A binder for this site had to satisfy two kinds of chemistry at once: exposed strand edges offering backbone hydrogen bonds, and an adjoining surface where apolar side chains lay among charged ones. The target was a subunit of DNA-directed RNA polymerase, and the binder a 69-residue miniprotein. All structures and effects on binding described here were computed, not measured.

Target sequence: MFVLVEMTDTVRIPPWQFERKLNESIAEELNKKLANKVVYNVGLCICLYDITKLEDSYIFPGDGASHTKVHFRYVVFHPFLDEILVGEIKSCSQDGVHVSIGFFDDIVIPPESLQQPAKFDEAEQVWVWEYETEEGAHDLYMDIGEEIRFRVVDETFVDTSPTGPSSAEASTSNATEEVQKKEAPYTLVGSISEPVLTGTGEETAKDWS

Starting binder: MVRFSGDFSGRQQADVEAEARLEGEISTEELLYLLEQTAEMFRRDGDDENADLMLETMVRILRQELARQ

Computed backbone of the complex, before any changes:
Amino acid sequence: MFVLVEMTDTVRIPPWQFERKLNESIAEELNKKLANKVVYNVGLCICLYDITKLEDSYIFPGDGASHTKVHFRYVVFHPFLDEILVGEIKSCSQDGVHVSIGFFDDIVIPPESLQQPAKFDEAEQVWVWEYETEEGAHDLYMDIGEEIRFRVVDETFVDTSPTGPSSAEASTSNATEEVQKKEAPYTLVGSISEPVLTGTGEETAKDWS
Amino acid sequence: MVRFSGDFSGRQQADVEAEARLEGEISTEELLYLLEQTAEMFRRDGDDENADLMLETMVRILRQELARQ
């Protein structure tokens, strides 16, 4: 679920921070920049692990701040494929079941990856697993706030960095007034269709209420 | 406080040079320690939002651990 990633960045320390220890100032600036941010093809940054190397500092004329190239390790959320995660149902839509793990919310279980047979209840805005037992037909609702155990089956990174004037051109070139409102830089796709994916890996795969 | 509709993630992206590789595992105990220290740092700087996020992340890690048992 969490991994260490080696990174390099140039950190600016303003003159009024020169009296502090350099390592402490750098650690604070790195966390301010990276904590809770997505790095393309890397994952969701969580917190600094350590600083491995400080290169020589450089003070830009006119700026007065120090600039230091820093080598460091950062804790990153980047689950493996087939990893089992536990989250909460945030909502349902035609696109599937939306899941949150608190610090990360861009998780979807698409309809084909739900326990089958599944149907979407338009009135309640909820996915329903319709299953039969010897006692008859039963409906299990994917209720908001319920805990869900799922397998990570895919991930997507999208570069959402703003570019200067191109954002204006993008809005005119693709102009319906409902231009893309959702642009998550990192999304996970989950599955609960396999029997081993329930909270009962040695137990029943179909009961998660 | 301002209420967001929650119709999509507002997750921001950062740009940093990363080695495109994942190195080593971090133990749960070590990660919880780092998160606590990071939360205290943000609190001292007056960034309560990121401090609370670090604490919430600790809670979710513990829930993930309990669910594996």

The binder laid two short strands along the target and two helices across it. Each step was compared with the incumbent, the best design up to that point. Below, target residues are marked as such, and all others belong to the binder.

The first step, Q12R with E23L, left predicted binding about unchanged. In the first strand, R12 kept the glutamine's backbone pairing with target V38 and its contact with target K37. Loop residue L23 newly engaged target L4, E6 and R73, but E19 lost target E6, suggesting an exchange of contacts. The starting design remained the incumbent.

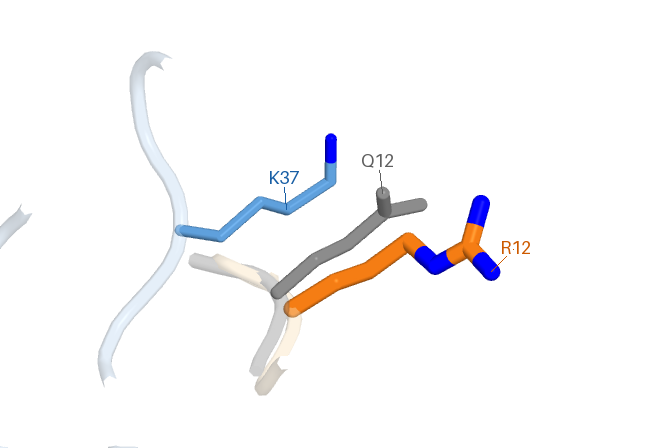
Q12R beside target K37, with the old side chain gray, the new one orange and target residues blue, as in all close-ups. The close-ups each come from a single predicted structure, whose polar contacts are dashed; the text counts only contacts that most of the models share.

L31V, F42Y and R60F came out behind in the prediction. In the first helix, the shorter V31 scarcely reached target F2 and V75, and Y42 loosened the phenylalanine's hold on target N31, K32 and A35. In the second helix, F60 found apolar neighbors but could not retain the salt bridge to target E88.

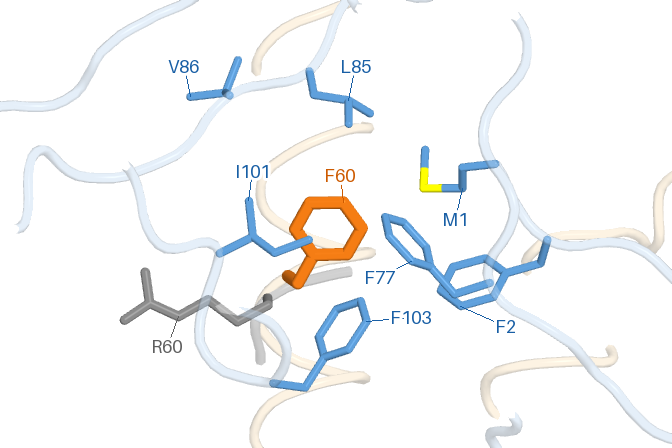
R60F with target M1, F2, I101 and F103.

The calculation was indifferent to R21L, M41A and E56D, which were not kept. L21, in the second strand, settled against target V5, while A41 relinquished target E28 and N31 and D56 drew back from target G102. These contacts were apparently minor or offset one another.

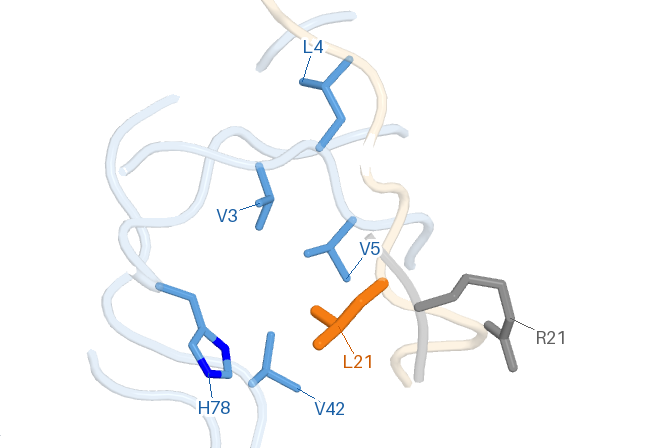
R21L near target V3, L4 and V5.

L34R, I61R and R63K were strongly disfavored by the calculation. Both new arginines hydrogen-bonded to the target backbone, but R61 abandoned target F2, and K63 lost the salt bridges to target E88 and E147. The new bonds probably did not repay the cost of putting charge into apolar helix positions.

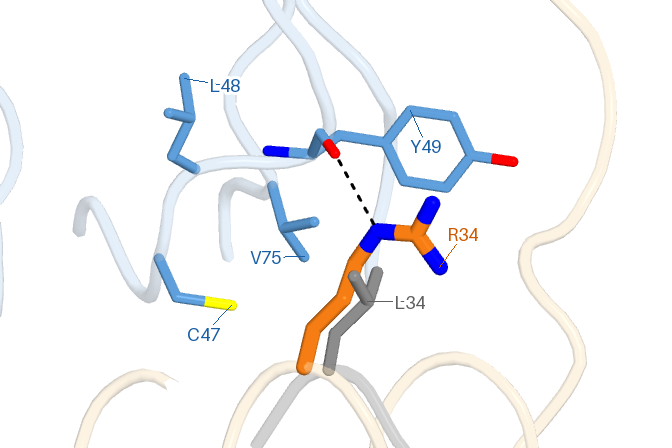
L34R beside target C47, L48 and Y49.

With R11L and M41V, predicted binding was stronger, and this design became the incumbent. Loop residue R11 had hydrogen-bonded to target N36 and the backbone of target F103. Leucine gave up those bonds, kept touching target N36, L44 and P185, and added target F104, so this largely apolar niche may have suited an uncharged side chain. V41 retained target E28 but not target N31. Neither edit was tested alone.

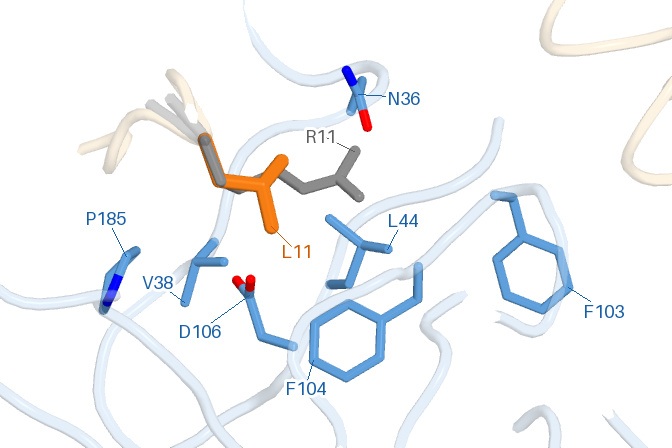
R11L among target N36, L44, F104 and P185.

The predicted effect of A14V, L53F and A67R was positive, and all three were carried into the new incumbent. V14 preserved the pairing with target V38 while extending to target K33 and L34. In the second helix, F53 added target L44 and I46 to the leucine's partners, target N36 and F103, and R67 exchanged contact with target V86 for a salt bridge to target E147. Fuller packing and complementary charge were both plausible contributors.

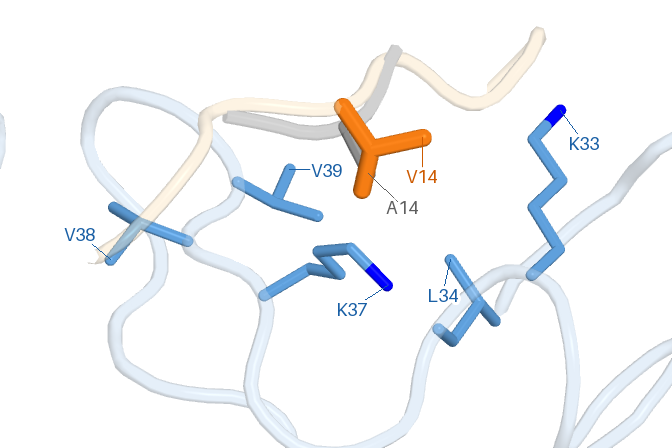
A14V with target K33, L34, K37 and V38.

F8W with E19M made no appreciable difference to the prediction and was set aside. W8 reached target A184 from a loop position that had lacked a steady partner, and M19 moved from target V42 to pair with target E6. The added contact brought no evident benefit.

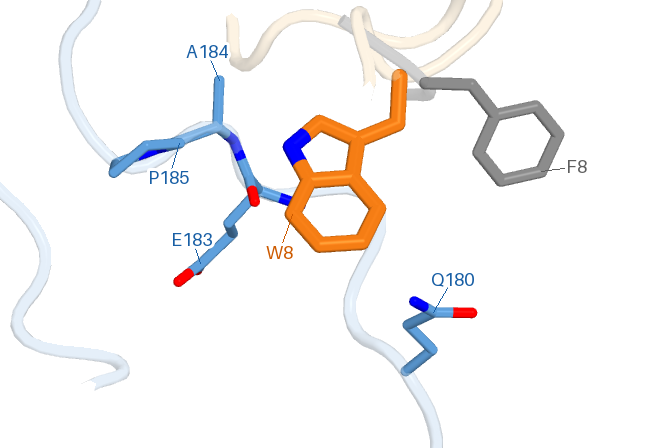
F8W near target E183, A184 and P185.

The design carrying L22F, L31Y and F53G was predicted to bind much more weakly. Loop residue F22 lost the leucine's backbone pairing with target L4 and turned toward target V3, V5 and H78. Y31 still touched target F2 and V75, but G53 lost all the phenylalanine's contacts. Glycine probably both left a cavity and destabilized the helix.

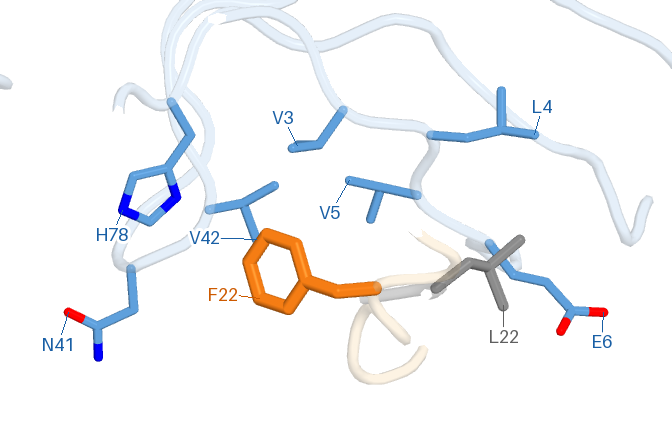
L22F near target V3, L4, V5 and H78.

A18G, E30L and L35R fell far behind in the prediction, and the binder shifted. G18 no longer paired with target T8, and L30 could not hydrogen-bond to target Y49 as glutamate had. R35 pressed against target I46 and C47, which leucine had only grazed, perhaps crowding that surface with a charged group.

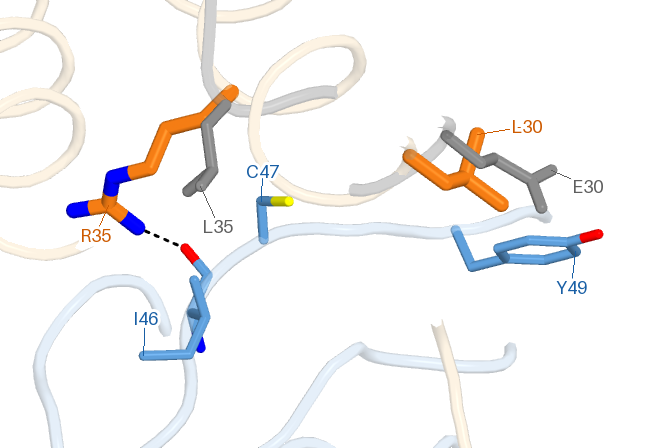
L35R and E30L with target I46, C47 and Y49.

Predicted binding was weaker with Q13E and E19L. Q13 had hydrogen-bonded to target D159 and the backbone of target T160; E13 held neither, plausibly because the aspartate repelled it. L19 left target V42 for target L4, E6 and R73, while the binder moved and L11 lost target N36 and L44.

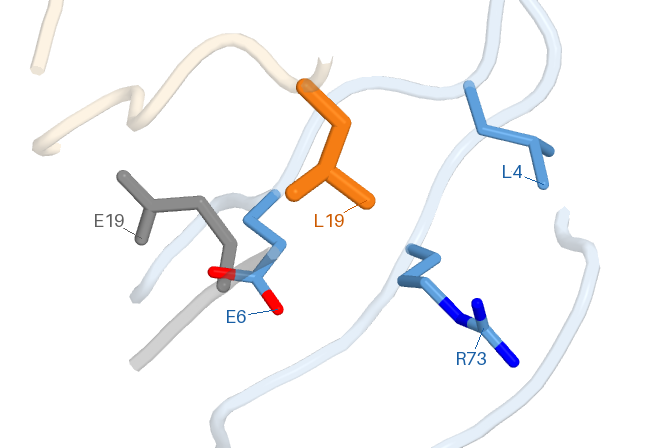
E19L with target L4, E6 and R73, the old binder laid onto the new pose.

For V14I, L35F and I61N, the predicted effect was strongly negative. I14 reproduced the valine's contacts, so suspicion fell on the helices. F35 leaned more heavily on target I46 and C47, and polar N61 traded target F2 for target F103 and a hydrogen bond to the backbone of target I101. F42 also lost target K32 and A35.

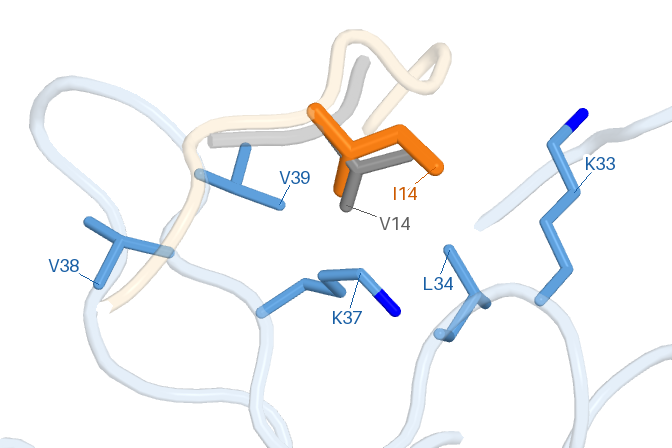
V14I with target K33, L34, K37 and V38.

The calculation disfavored E17D with R44E. The shorter D17 still paired with target T8 but lost the hydrogen bonds to target T10. In the first helix, charge reversal removed the salt bridge from R44 to target E28, and relief from the like charge of target R20 apparently did not compensate.

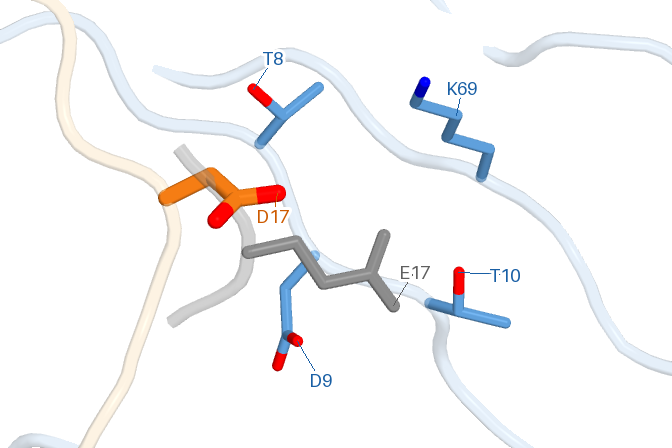
E17D beside target T8, D9 and T10.

E30D and F53L came out about level in the prediction, leaving the incumbent in place. D30 lost the hydrogen bond to target Y49, and L53 kept only target N36 and F103. R60 regained its salt bridge to target E88, possibly in compensation. Neither the bond from E30 nor the ring at 53 therefore seemed indispensable.

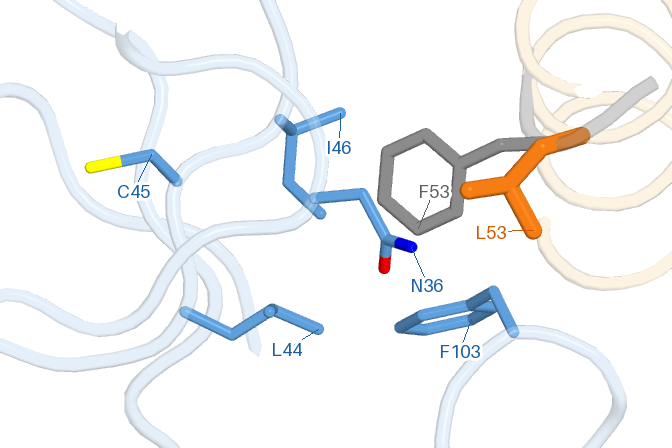
F53L with target N36, L44, I46 and F103.

Predicted binding was far weaker after Q12M, L35Q and R44F. The binder shifted, M12 lost the pairing with target V38, and F44 had no partner in place of target E28. Q35, like leucine, made little contact with target I46 and C47, so any harm there may have come through the binder's own packing.

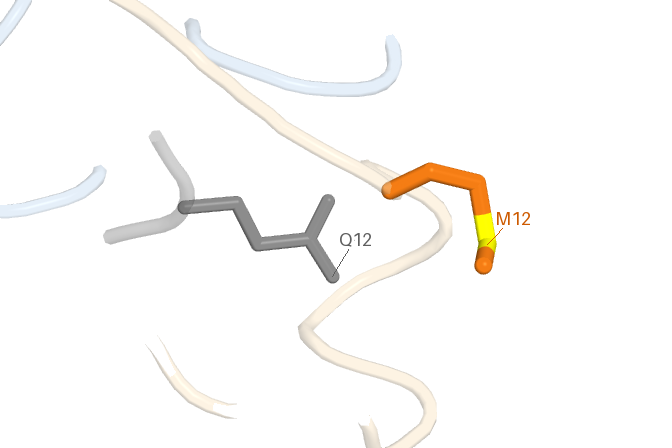
Q12M, with the old binder laid onto the new pose and no target residue close enough to draw.

D15K, F42M and F53L together had a negative predicted effect. Loop residue K15 kept the backbone hydrogen bond to target K33, but M42 retained only target N31, L53 retained only target N36, and R44 lost its salt bridge. Since F53L had been tolerated earlier, the other edits or the combination were likelier causes.

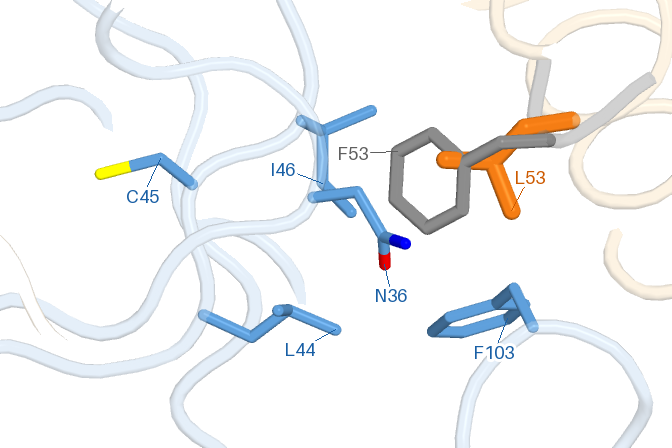
F53L near target N36, L44, I46 and F103.

The D15W and E56Y variant was predicted to bind more weakly. W15 kept the bond to target K33 and added contact with target D159, while Y56, like glutamate, remained marginal to the interface. S9 lost its hydrogen bond to target D106, but the contacts did not clearly explain the result.

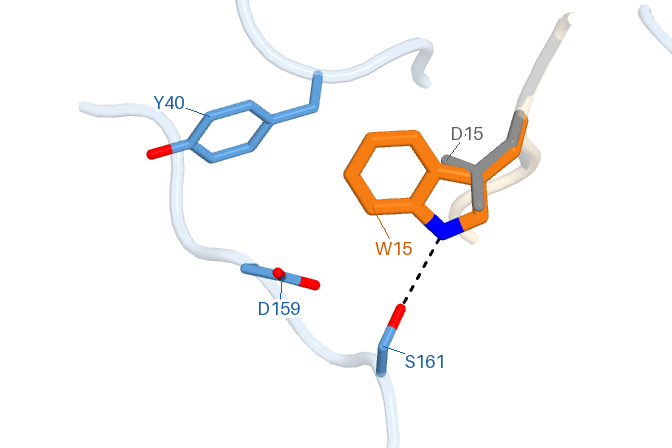
D15W near target Y40, D159 and S161.

V14A, F53M and R67L came out behind in the prediction. A14 no longer reached target K33 and L34, M53 touched only target N36, and L67 replaced the salt bridge to target E147 with contact to target V86. Most of the contacts introduced at these positions in the sixth step were thus undone.

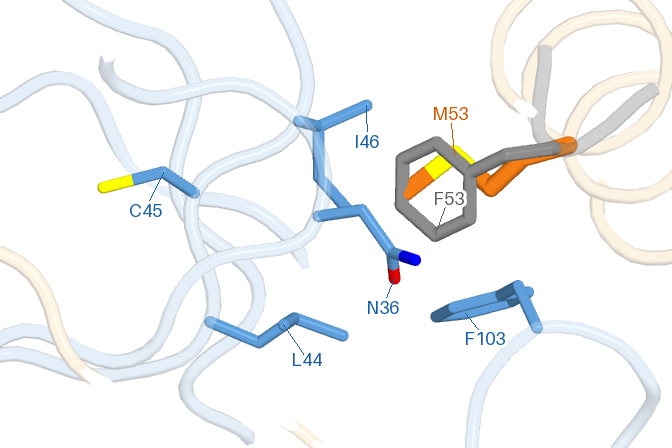
F53M with target N36, L44, I46 and F103.

The best design overall was that of the sixth step, carrying R11L, A14V, M41V, L53F and A67R. It was predicted to bind more tightly than the start, with a confidently modelled interface.

Final binder: MVRFSGDFSGLQQVDVEAEARLEGEISTEELLYLLEQTAEVFRRDGDDENADFMLETMVRILRQELRRQ

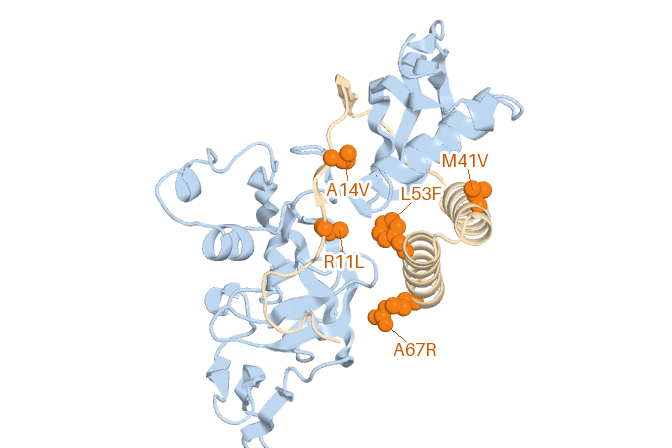
The final complex, with the target pale blue, the binder pale orange and side chains that differ from the start as orange spheres.

Because edits came in groups, preferences at single positions remained inferences. The predictions favored backbone pairing from positions 12 and 14 to target V38, and from 17, 18, 20 and 22 to target T8, E6 and L4. Around this framework they favored apolar side chains: leucine at 11 by target L44 and F104, valine at 14, leucine at 31 and isoleucine at 61 on target F2, phenylalanine at 42, and phenylalanine or leucine at 53 near target F103. The favored polar groups were glutamine at 13 for target D159, glutamate at 17 for target T10, and arginines at 44 for target E28 and at 63 and 67 for target E147. The calculation disfavored designs with glycine at 18 or 53, acids at 13 or 44, polar residues at 61, or any tested replacement of D15, L31, L35 or F42, even where new contacts formed.